The starting design was an antibody Fv directed at a DUF3310 domain-containing protein from Peptoniphilus. All structures were computed rather than measured, and each effect on binding reflects how a predicted interface was rated.

Target sequence: MTDFKTPSHYVLEDGSDSMAVLAKILGEEQYVGFLRGNAFKYLIRYALKGGLEDLYKAEDYVARLAAYEAERMKK

Starting design: VH: QVQLQESGPGLVKPSETLSLTCTVSGGSIDDEYVIWTWIRQSPGKGLEWIGHIYSSGETDYNPSLKSRLTISIDTSKTQFSLKLSSVTAADTAIYYCVRISYPHERYIWGQGTMVTVSS VL: DIQMTQSPSSLSASVGDRVTITCQASQDIDDDLNWYQQKPGKAPKLLIYDAFILQTGVPSRFSGSGSGTDFTFTISSLQPEDIATYFCQHSYERPWAFGGGTKVEIK

A model of the two together, with the target as the first chain:
Amino acid sequence: MTDFKTPSHYVLEDGSDSMAVLAKILGEEQYVGFLRGNAFKYLIRYALKGGLEDLYKAEDYVARLAAYEAERMKK
Amino acid sequence: QVQLQESGPGLVKPSETLSLTCTVSGGSIDDEYVIWTWIRQSPGKGLEWIGHIYSSGETDYNPSLKSRLTISIDTSKTQFSLKLSSVTAADTAIYYCVRISYPHERYIWGQGTMVTVSS
Amino acid sequence: DIQMTQSPSSLSASVGDRVTITCQASQDIDDDLNWYQQKPGKAPKLLIYDAFILQTGVPSRFSGSGSGTDFTFTISSLQPEDIATYFCQHSYERPWAFGGGTKVEIK
């Protein structure tokens, strides 16, 4: 079962994570673009220079994108 | 809480093999999102990345050391190790083991252990 | 291999001063640049990763900026406990490399 929980280390002092704040500043379409753009960036870096850590970073941005899209599909 | 502790001889003779072990406590060593890293710091040369190993056993080595270097992992003992053959005075340094977790780059350093290469 | 050139090698400043340290990479490293603080007898401590992201628990007087080849580390108001040597490090590709360090002292 896939769980769309926010990791605890992203929870800010006021109870929201830094990505939730960024989403509000950017707006929905720009935030989706930011998440997708970073996922692409890290996949391209992996293809060019290797290193599993870039795959792990890309995986994280894809997971965030999926969670965000799942939430806004409820609208 | 995960802690790392280096161990091994503090004095190694020239041409011999430097052998260090990093013991990991408070966590597992088989996390695929973690790299297990060796870094050294010599007087005057500063910090130098030696290499790292994944829980799978795959390694990346600094090319300057690769011909003399072996990094190994033992998941049953919750340890990873460093062997550097044919040492010279240039290998005298403080050796650190470091846990680096992704994607958020959390770093946990050992205390460091001084290794002196001398007759 | 990518070289990191760090400057200055040392500096002295007064408590409350703004301190700036720079690192230059020999080629584009995107934002894969870390900043460390090392106090005598201790292991380095990561302060900033990905050029500008503060590690958990690091005071807000520390900041980083830059991308590509030119990076800056700033202490906005130097405190007595900030006496240390500071290092930059790239993790863009293997081998990883560190700058030569900047020793920060109080006048």

Residues are numbered sequentially along each chain, not by an antibody scheme. The Fv sat mainly on the target's helices. Heavy-chain Y33, Y54, Y102 and P103 packed along the stretch from target L52 to D60. Light-chain D30, D31 and D32 formed salt bridges with target K41 or R45, while light-chain D50 and heavy-chain E105 paired with target K57. Light-chain Y92 lay against target R45 and K49, and light-chain R94 paired with target E53. Each candidate was made from, and compared with, the best design so far, termed the incumbent.

## Candidate 1

With light-chain D31->T and R94->N, the predicted hold on the target was neither firmer nor looser, and neither mutation was kept. In CDR-L1, T31 only grazed target K41 and Y42, and in CDR-L3, N94 had no steady partner, so both original salt bridges disappeared. The pose shifted, and new hydrogen bonds from heavy-chain Y102 and H104 to target E53 and D60 may have compensated.

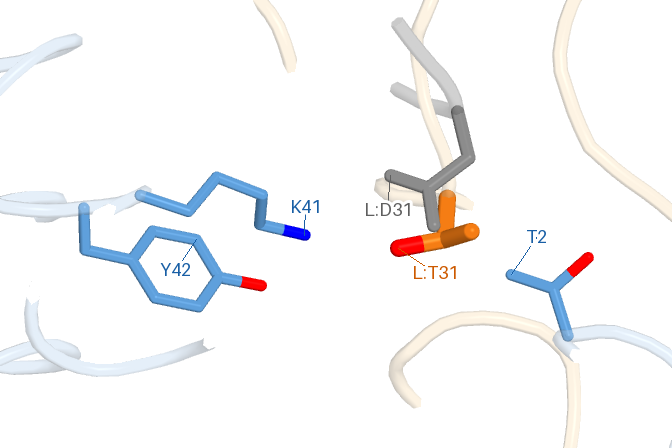
Light-chain D31->T near target K41 and Y42, with the old side chain gray, the new one orange and target residues blue. Dashes in these pictures mark polar contacts in a single prediction; the text counts only contacts that most of the models share.

## Candidate 2

Predicted affinity for heavy-chain Y102->F stayed about the same, and the tyrosine was retained. In a shifted pose, this CDR-H3 ring still packed on target E53 and Y56, though no longer on K57. The hydroxyl therefore appeared dispensable.

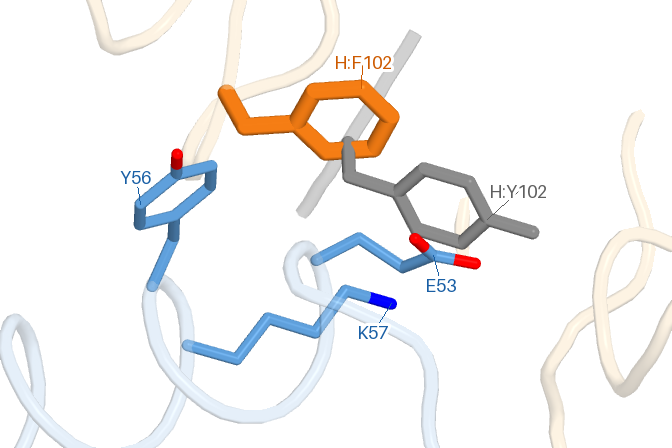
Heavy-chain Y102->F with target E53, Y56 and K57.

## Candidate 3

The predicted effect of heavy-chain Y33->W and Y54->D on binding was a reduction, and the pair was discarded. Y33 had packed on target Y56 and hydrogen-bonded to E59, while Y54 had packed on target L52 and hydrogen-bonded to E53. The variant could not be placed reliably. An aspartate near E53 might be repelled, but neither mutation was tested alone.

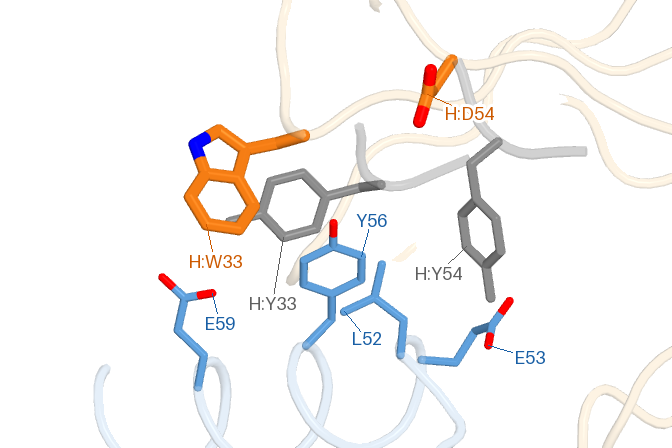
Heavy-chain Y33->W and Y54->D with target L52, E53, Y56 and E59.

## Candidate 4

The light-chain D32->W variant was predicted to be a weaker binder than the incumbent and was dropped. D32 had formed a salt bridge with target R45, despite lying near the like-charged target D54. No dependable pose emerged for the tryptophan, whose bulky, neutral ring plausibly suited this charged site poorly.

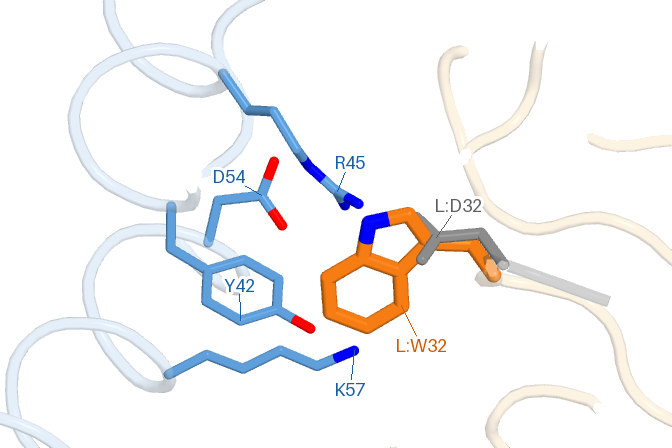
Light-chain D32->W laid onto the earlier design's pose, with target Y42, R45, D54 and K57.

## Candidate 5

Under heavy-chain Y33->R, predicted affinity moved upward, and the variant became the incumbent. This CDR-H1 arginine kept the packing on target Y56 and replaced the hydrogen bond to E59 with a salt bridge. Its long aliphatic stem and charged tip probably suited the neighboring ring and acid. As the pose adjusted, heavy-chain P103 also packed on target Y56, while heavy-chain Y54 left target L52.

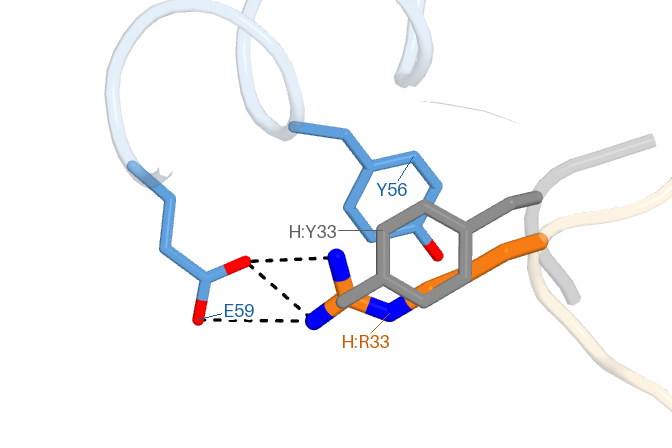
Heavy-chain Y33->R with target Y56 and E59.

## Candidate 6

Light-chain D50->E rendered the binder no more or less sticky in the prediction and was not adopted. The longer CDR-L2 acid preserved the salt bridge with target K57 and added a hydrogen bond to Y61. Light-chain D32 also reached target K57 in the altered pose, without net benefit.

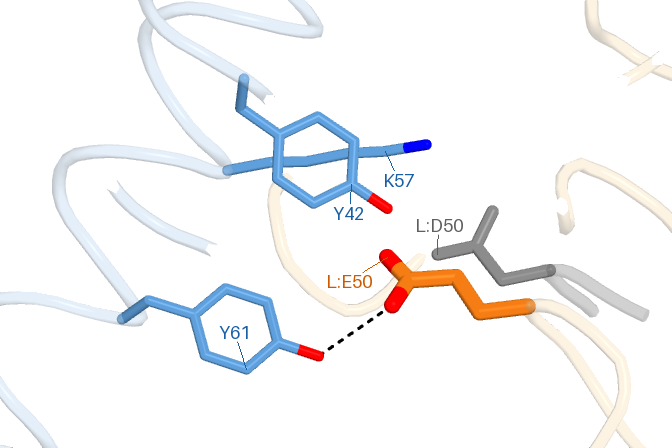
Light-chain D50->E with target Y42, K57 and Y61.

## Candidate 7

With light-chain D32->E, the modelled grip on the target was essentially unchanged, so D32 stayed. The glutamate traded the salt bridge with target R45 for bridges with K41 and K57, hydrogen-bonded to Y42 and packed on R45. Light-chain D30 lost its own bridge to target R45 as the pose moved, suggesting that charge pairs had been redistributed more than improved.

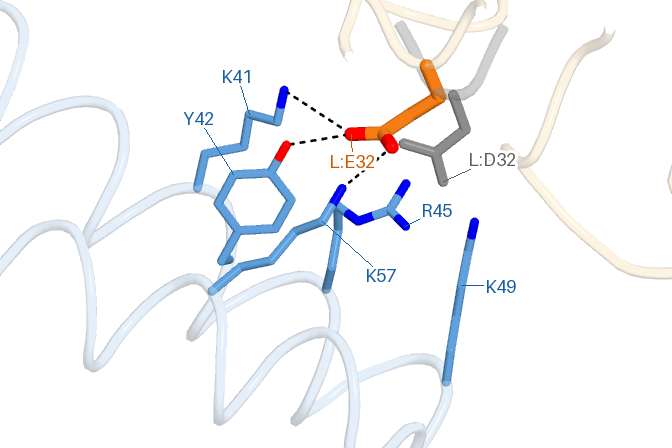
Light-chain D32->E with target K41, Y42, R45 and K57.

## Candidate 8

Predicted affinity for light-chain F52->V went down, and the mutation was rejected. The CDR-L2 phenylalanine had only brushed target F34, and the valine only brushed target T6. The pose changed and heavy-chain P103 lost its packing on target Y56. The large ring may have helped orient the Fv, although its slight direct contact did not explain the result.

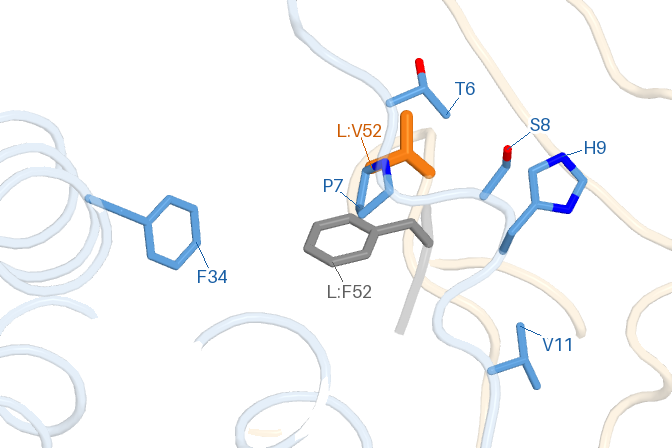
Light-chain F52->V with target residues including T6 and F34.

## Candidate 9

The computed effect of heavy-chain D60->Y on binding was an improvement, and it was carried forward with R33. Neither residue at this CDR-H2 position touched the target steadily. In the new pose, heavy-chain Y54 packed on target E53, light-chain D32 moved away from target D54, and light-chain R94 lost its salt bridge with target E53. Any benefit was presumably indirect.

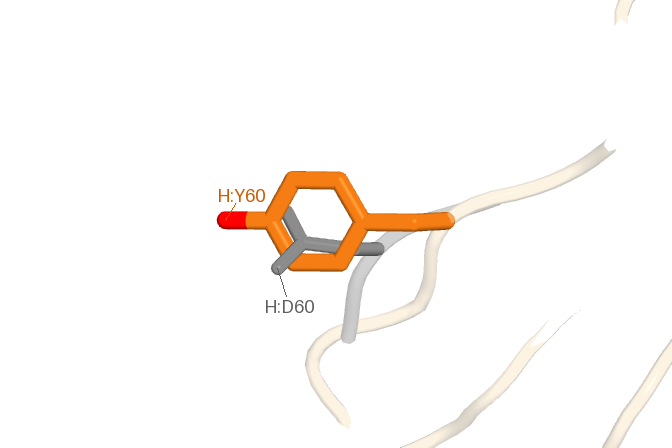
Heavy-chain D60->Y, with no target residue close enough to be drawn.

## Candidate 10

The light-chain D50->N variant was expected to bind more weakly than the incumbent and was set aside. The amide hydrogen-bonded to target Y42 in place of the salt bridge with K57, and heavy-chain E105 stopped packing on that lysine as the pose shifted. Since glutamate had been tolerated here, the negative charge seemed to matter more than side-chain length.

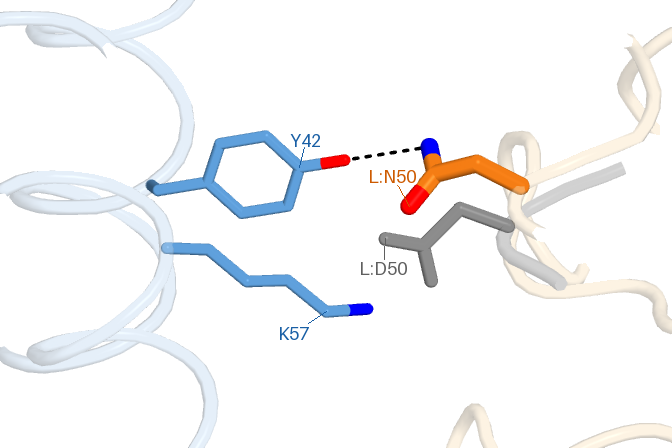
Light-chain D50->N with target Y42 and K57.

## Candidate 11

Under heavy-chain I35->K, computed affinity moved downward, and I35 was retained. The CDR-H1 isoleucine had scarcely contacted target E53, whereas the lysine formed a salt bridge with it. However, the pose shifted, heavy-chain Y54 lost its hydrogen bond and packing with target E53, and heavy-chain E105 lost its packing on target K57. The new pair apparently displaced more than it contributed.

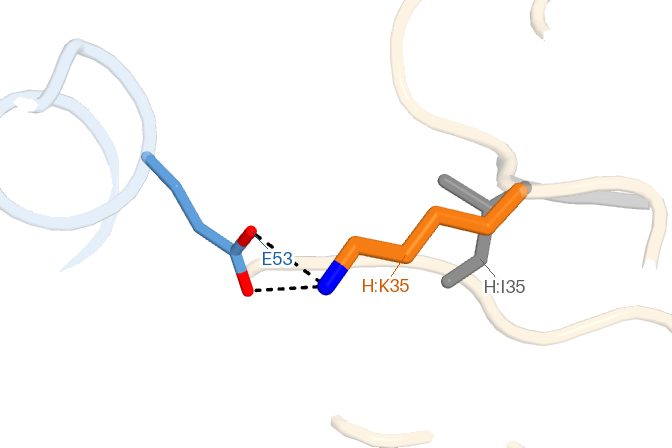
Heavy-chain I35->K with target E53, the old binder laid onto the new pose.

## Candidate 12

Heavy-chain E105->D left the binder less sticky in the model and was not kept. The shorter CDR-H3 acid still paired with target K57 but no longer packed on it. Heavy-chain Y54 lost its packing on target E53, and light-chain L54 lost a backbone hydrogen bond to target S18, although light-chain Y92 and R94 regained contacts. The shorter reach may have pulled the Fv into a poorer pose.

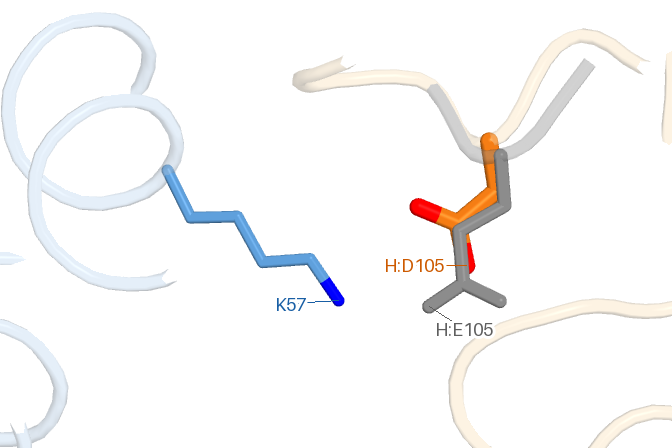
Heavy-chain E105->D with target K57.

## Candidate 13

With light-chain D31->I and Y92->Q, the predicted hold on the target was firmer, and both mutations entered the incumbent. I31 gave up the salt bridge with target K41 and packed on F34, a natural hydrophobic partner. Y92 had by then been making only marginal contact with target K49, whereas Q92 made backbone hydrogen bonds with R45 and K49 and a further hydrogen bond to R45.

Heavy-chain H104 and R106 also engaged target D14, and heavy-chain E32 packed on target Y56, while heavy-chain Y54, Y102 and E105 each lost some packing. This comparison alone could not divide the credit between the mutations.

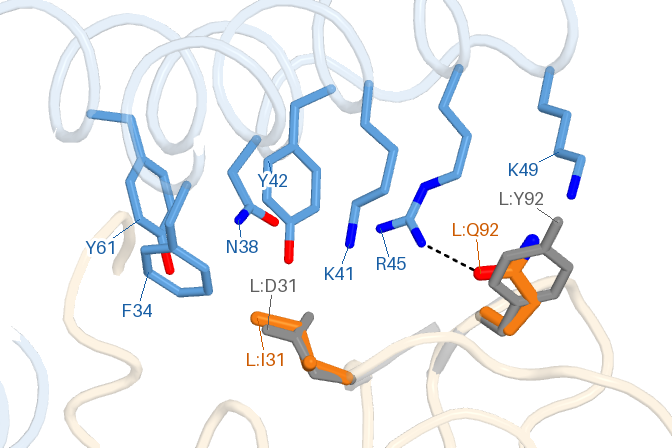
Light-chain D31->I and Y92->Q with target F34, K41, R45 and K49, the old binder laid onto the new pose.

## Candidate 14

Predicted affinity for heavy-chain H52->N with Y102->S fell sharply, and both were rejected. Position 52, in CDR-H2, made only glancing contact with target E53 before and after. S102 packed on target Y56 instead of E53 and K57, the pose shifted, and heavy-chain H104 lost its contacts with target D14. Given the tolerance of phenylalanine at 102, loss of the ring was a plausible cause, though it was not isolated.

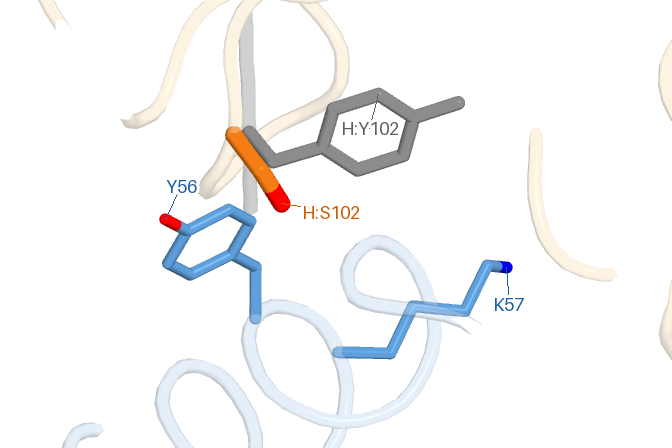
Heavy-chain Y102->S with target Y56 and K57, the old binder laid onto the new pose.

## Candidate 15

The modelled effect of the light-chain reversion Q92->Y was a reduction in binding, so Q92 remained. Tyrosine kept only the backbone hydrogen bond with target R45, and heavy-chain H104 lost its hydrogen bond to target D14. Because light-chain I31 was present in both designs, this supported a contribution from the glutamine itself, probably through its flexible, polar side chain.

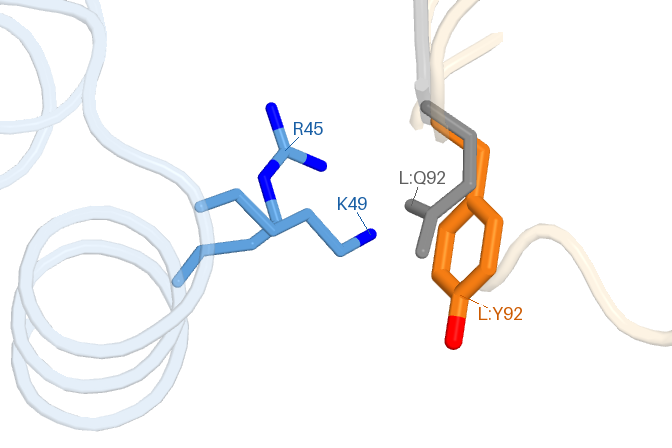
Light-chain Q92->Y with target R45 and K49.

## Candidate 16

The light-chain I53->V variant was no different from the incumbent in predicted binding and was not adopted. The smaller CDR-L2 side chain still packed on target S18 but no longer on G15, while heavy-chain Y54 regained packing on target E53. The extra carbon appeared to matter little.

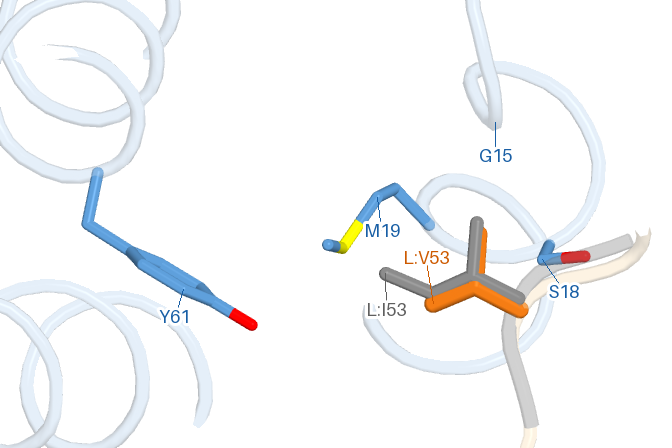
Light-chain I53->V with target G15, S18, M19 and Y61.

## Candidate 17

Under heavy-chain S55->V and H104->R, predicted affinity did not move appreciably, and the incumbent stood. Position 55 had no steady target contact in either form. In CDR-H3, H104 had packed on target V11 and D14 and hydrogen-bonded to D14 and D60. R104 instead packed on and formed a salt bridge with target D60, but approached the like-charged R64, which may have offset the gain.

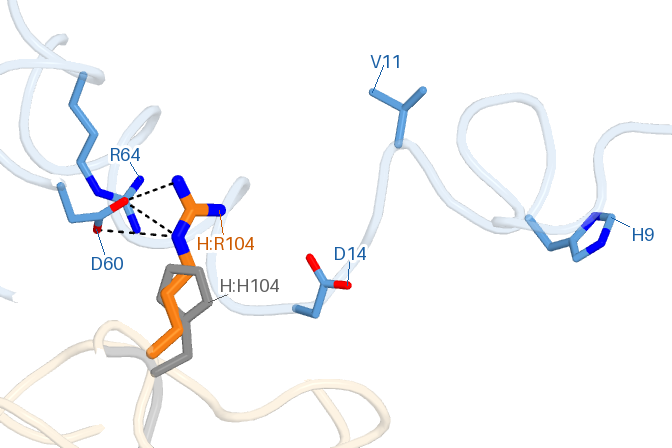
Heavy-chain H104->R with target V11, D14, D60 and R64.

## Candidate 18

Heavy-chain S56->N with H104->R made the binder neither more nor less sticky in the computation, and neither was kept. Position 56 lacked a steady partner before and after. R104 again paired with target D60 near R64, this time also packing on D14 and hydrogen-bonding to its backbone. Retaining contact with that loop brought no evident advantage over histidine.

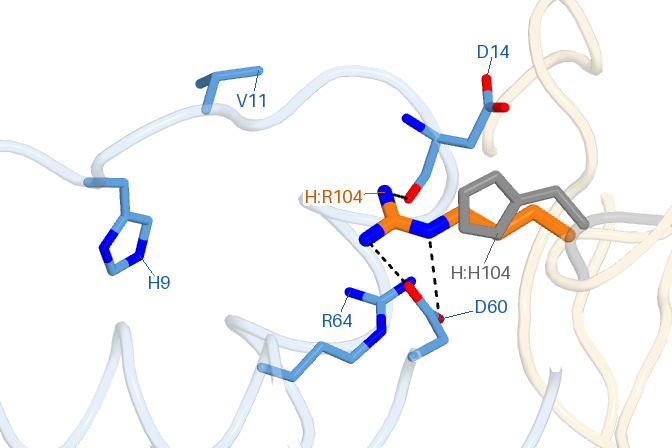
Heavy-chain H104->R, in the variant carrying S56->N, with target V11, D14, D60 and R64.

## Final design and target preferences

Candidate 13 was the best design overall, carrying heavy-chain Y33->R and D60->Y and light-chain D31->I and Y92->Q. It was predicted to bind far better than the starting design, with a confidently modelled interface.

Final design: VH: QVQLQESGPGLVKPSETLSLTCTVSGGSIDDERVIWTWIRQSPGKGLEWIGHIYSSGETYYNPSLKSRLTISIDTSKTQFSLKLSSVTAADTAIYYCVRISYPHERYIWGQGTMVTVSS VL: DIQMTQSPSSLSASVGDRVTITCQASQDIDIDLNWYQQKPGKAPKLLIYDAFILQTGVPSRFSGSGSGTDFTFTISSLQPEDIATYFCQHSQERPWAFGGGTKVEIK

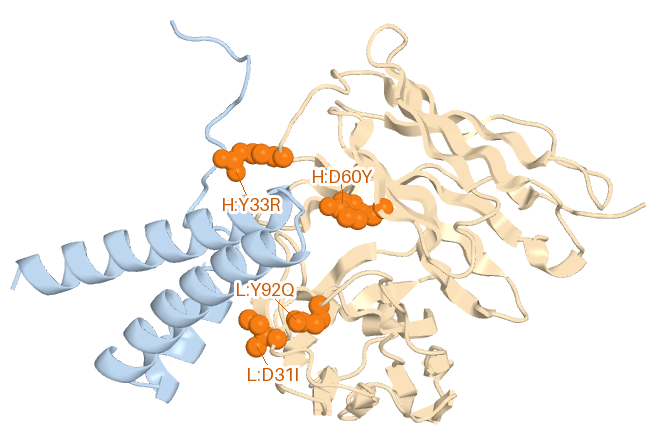
The whole final complex, with the target pale blue, the binder pale orange and side chains that differ from the start as orange spheres.

The predictions favored acids facing the target's K41, R45 and K57: aspartate or glutamate at light-chain 32 and 50, and the longer glutamate at heavy-chain 105. Along target E53 to E59, they favored arginine at heavy-chain 33 and, apparently, an aromatic ring at heavy-chain 102. Glutamine was preferred to tyrosine at light-chain 92, beside target R45 and K49. Tyrosine at heavy-chain 60 helped without a steady contact.

In the final model, light-chain F52 packed on target S18, M19, L22 and F34, and light-chain I31 also met F34, suggesting that this patch suited hydrophobic side chains, although I31 was never tested alone. Heavy-chain H104 and R106 held the target's D14 loop.

The predictions argued against replacing the light-chain acids with tryptophan at 32 or asparagine at 50, shrinking light-chain F52 or heavy-chain E105, and placing lysine at heavy-chain 35. They also disfavored the heavy-chain pairs W33 with D54 and N52 with S102. An added salt bridge was not sufficient in itself, and was favored most clearly where the new side chain also preserved the packing it inherited.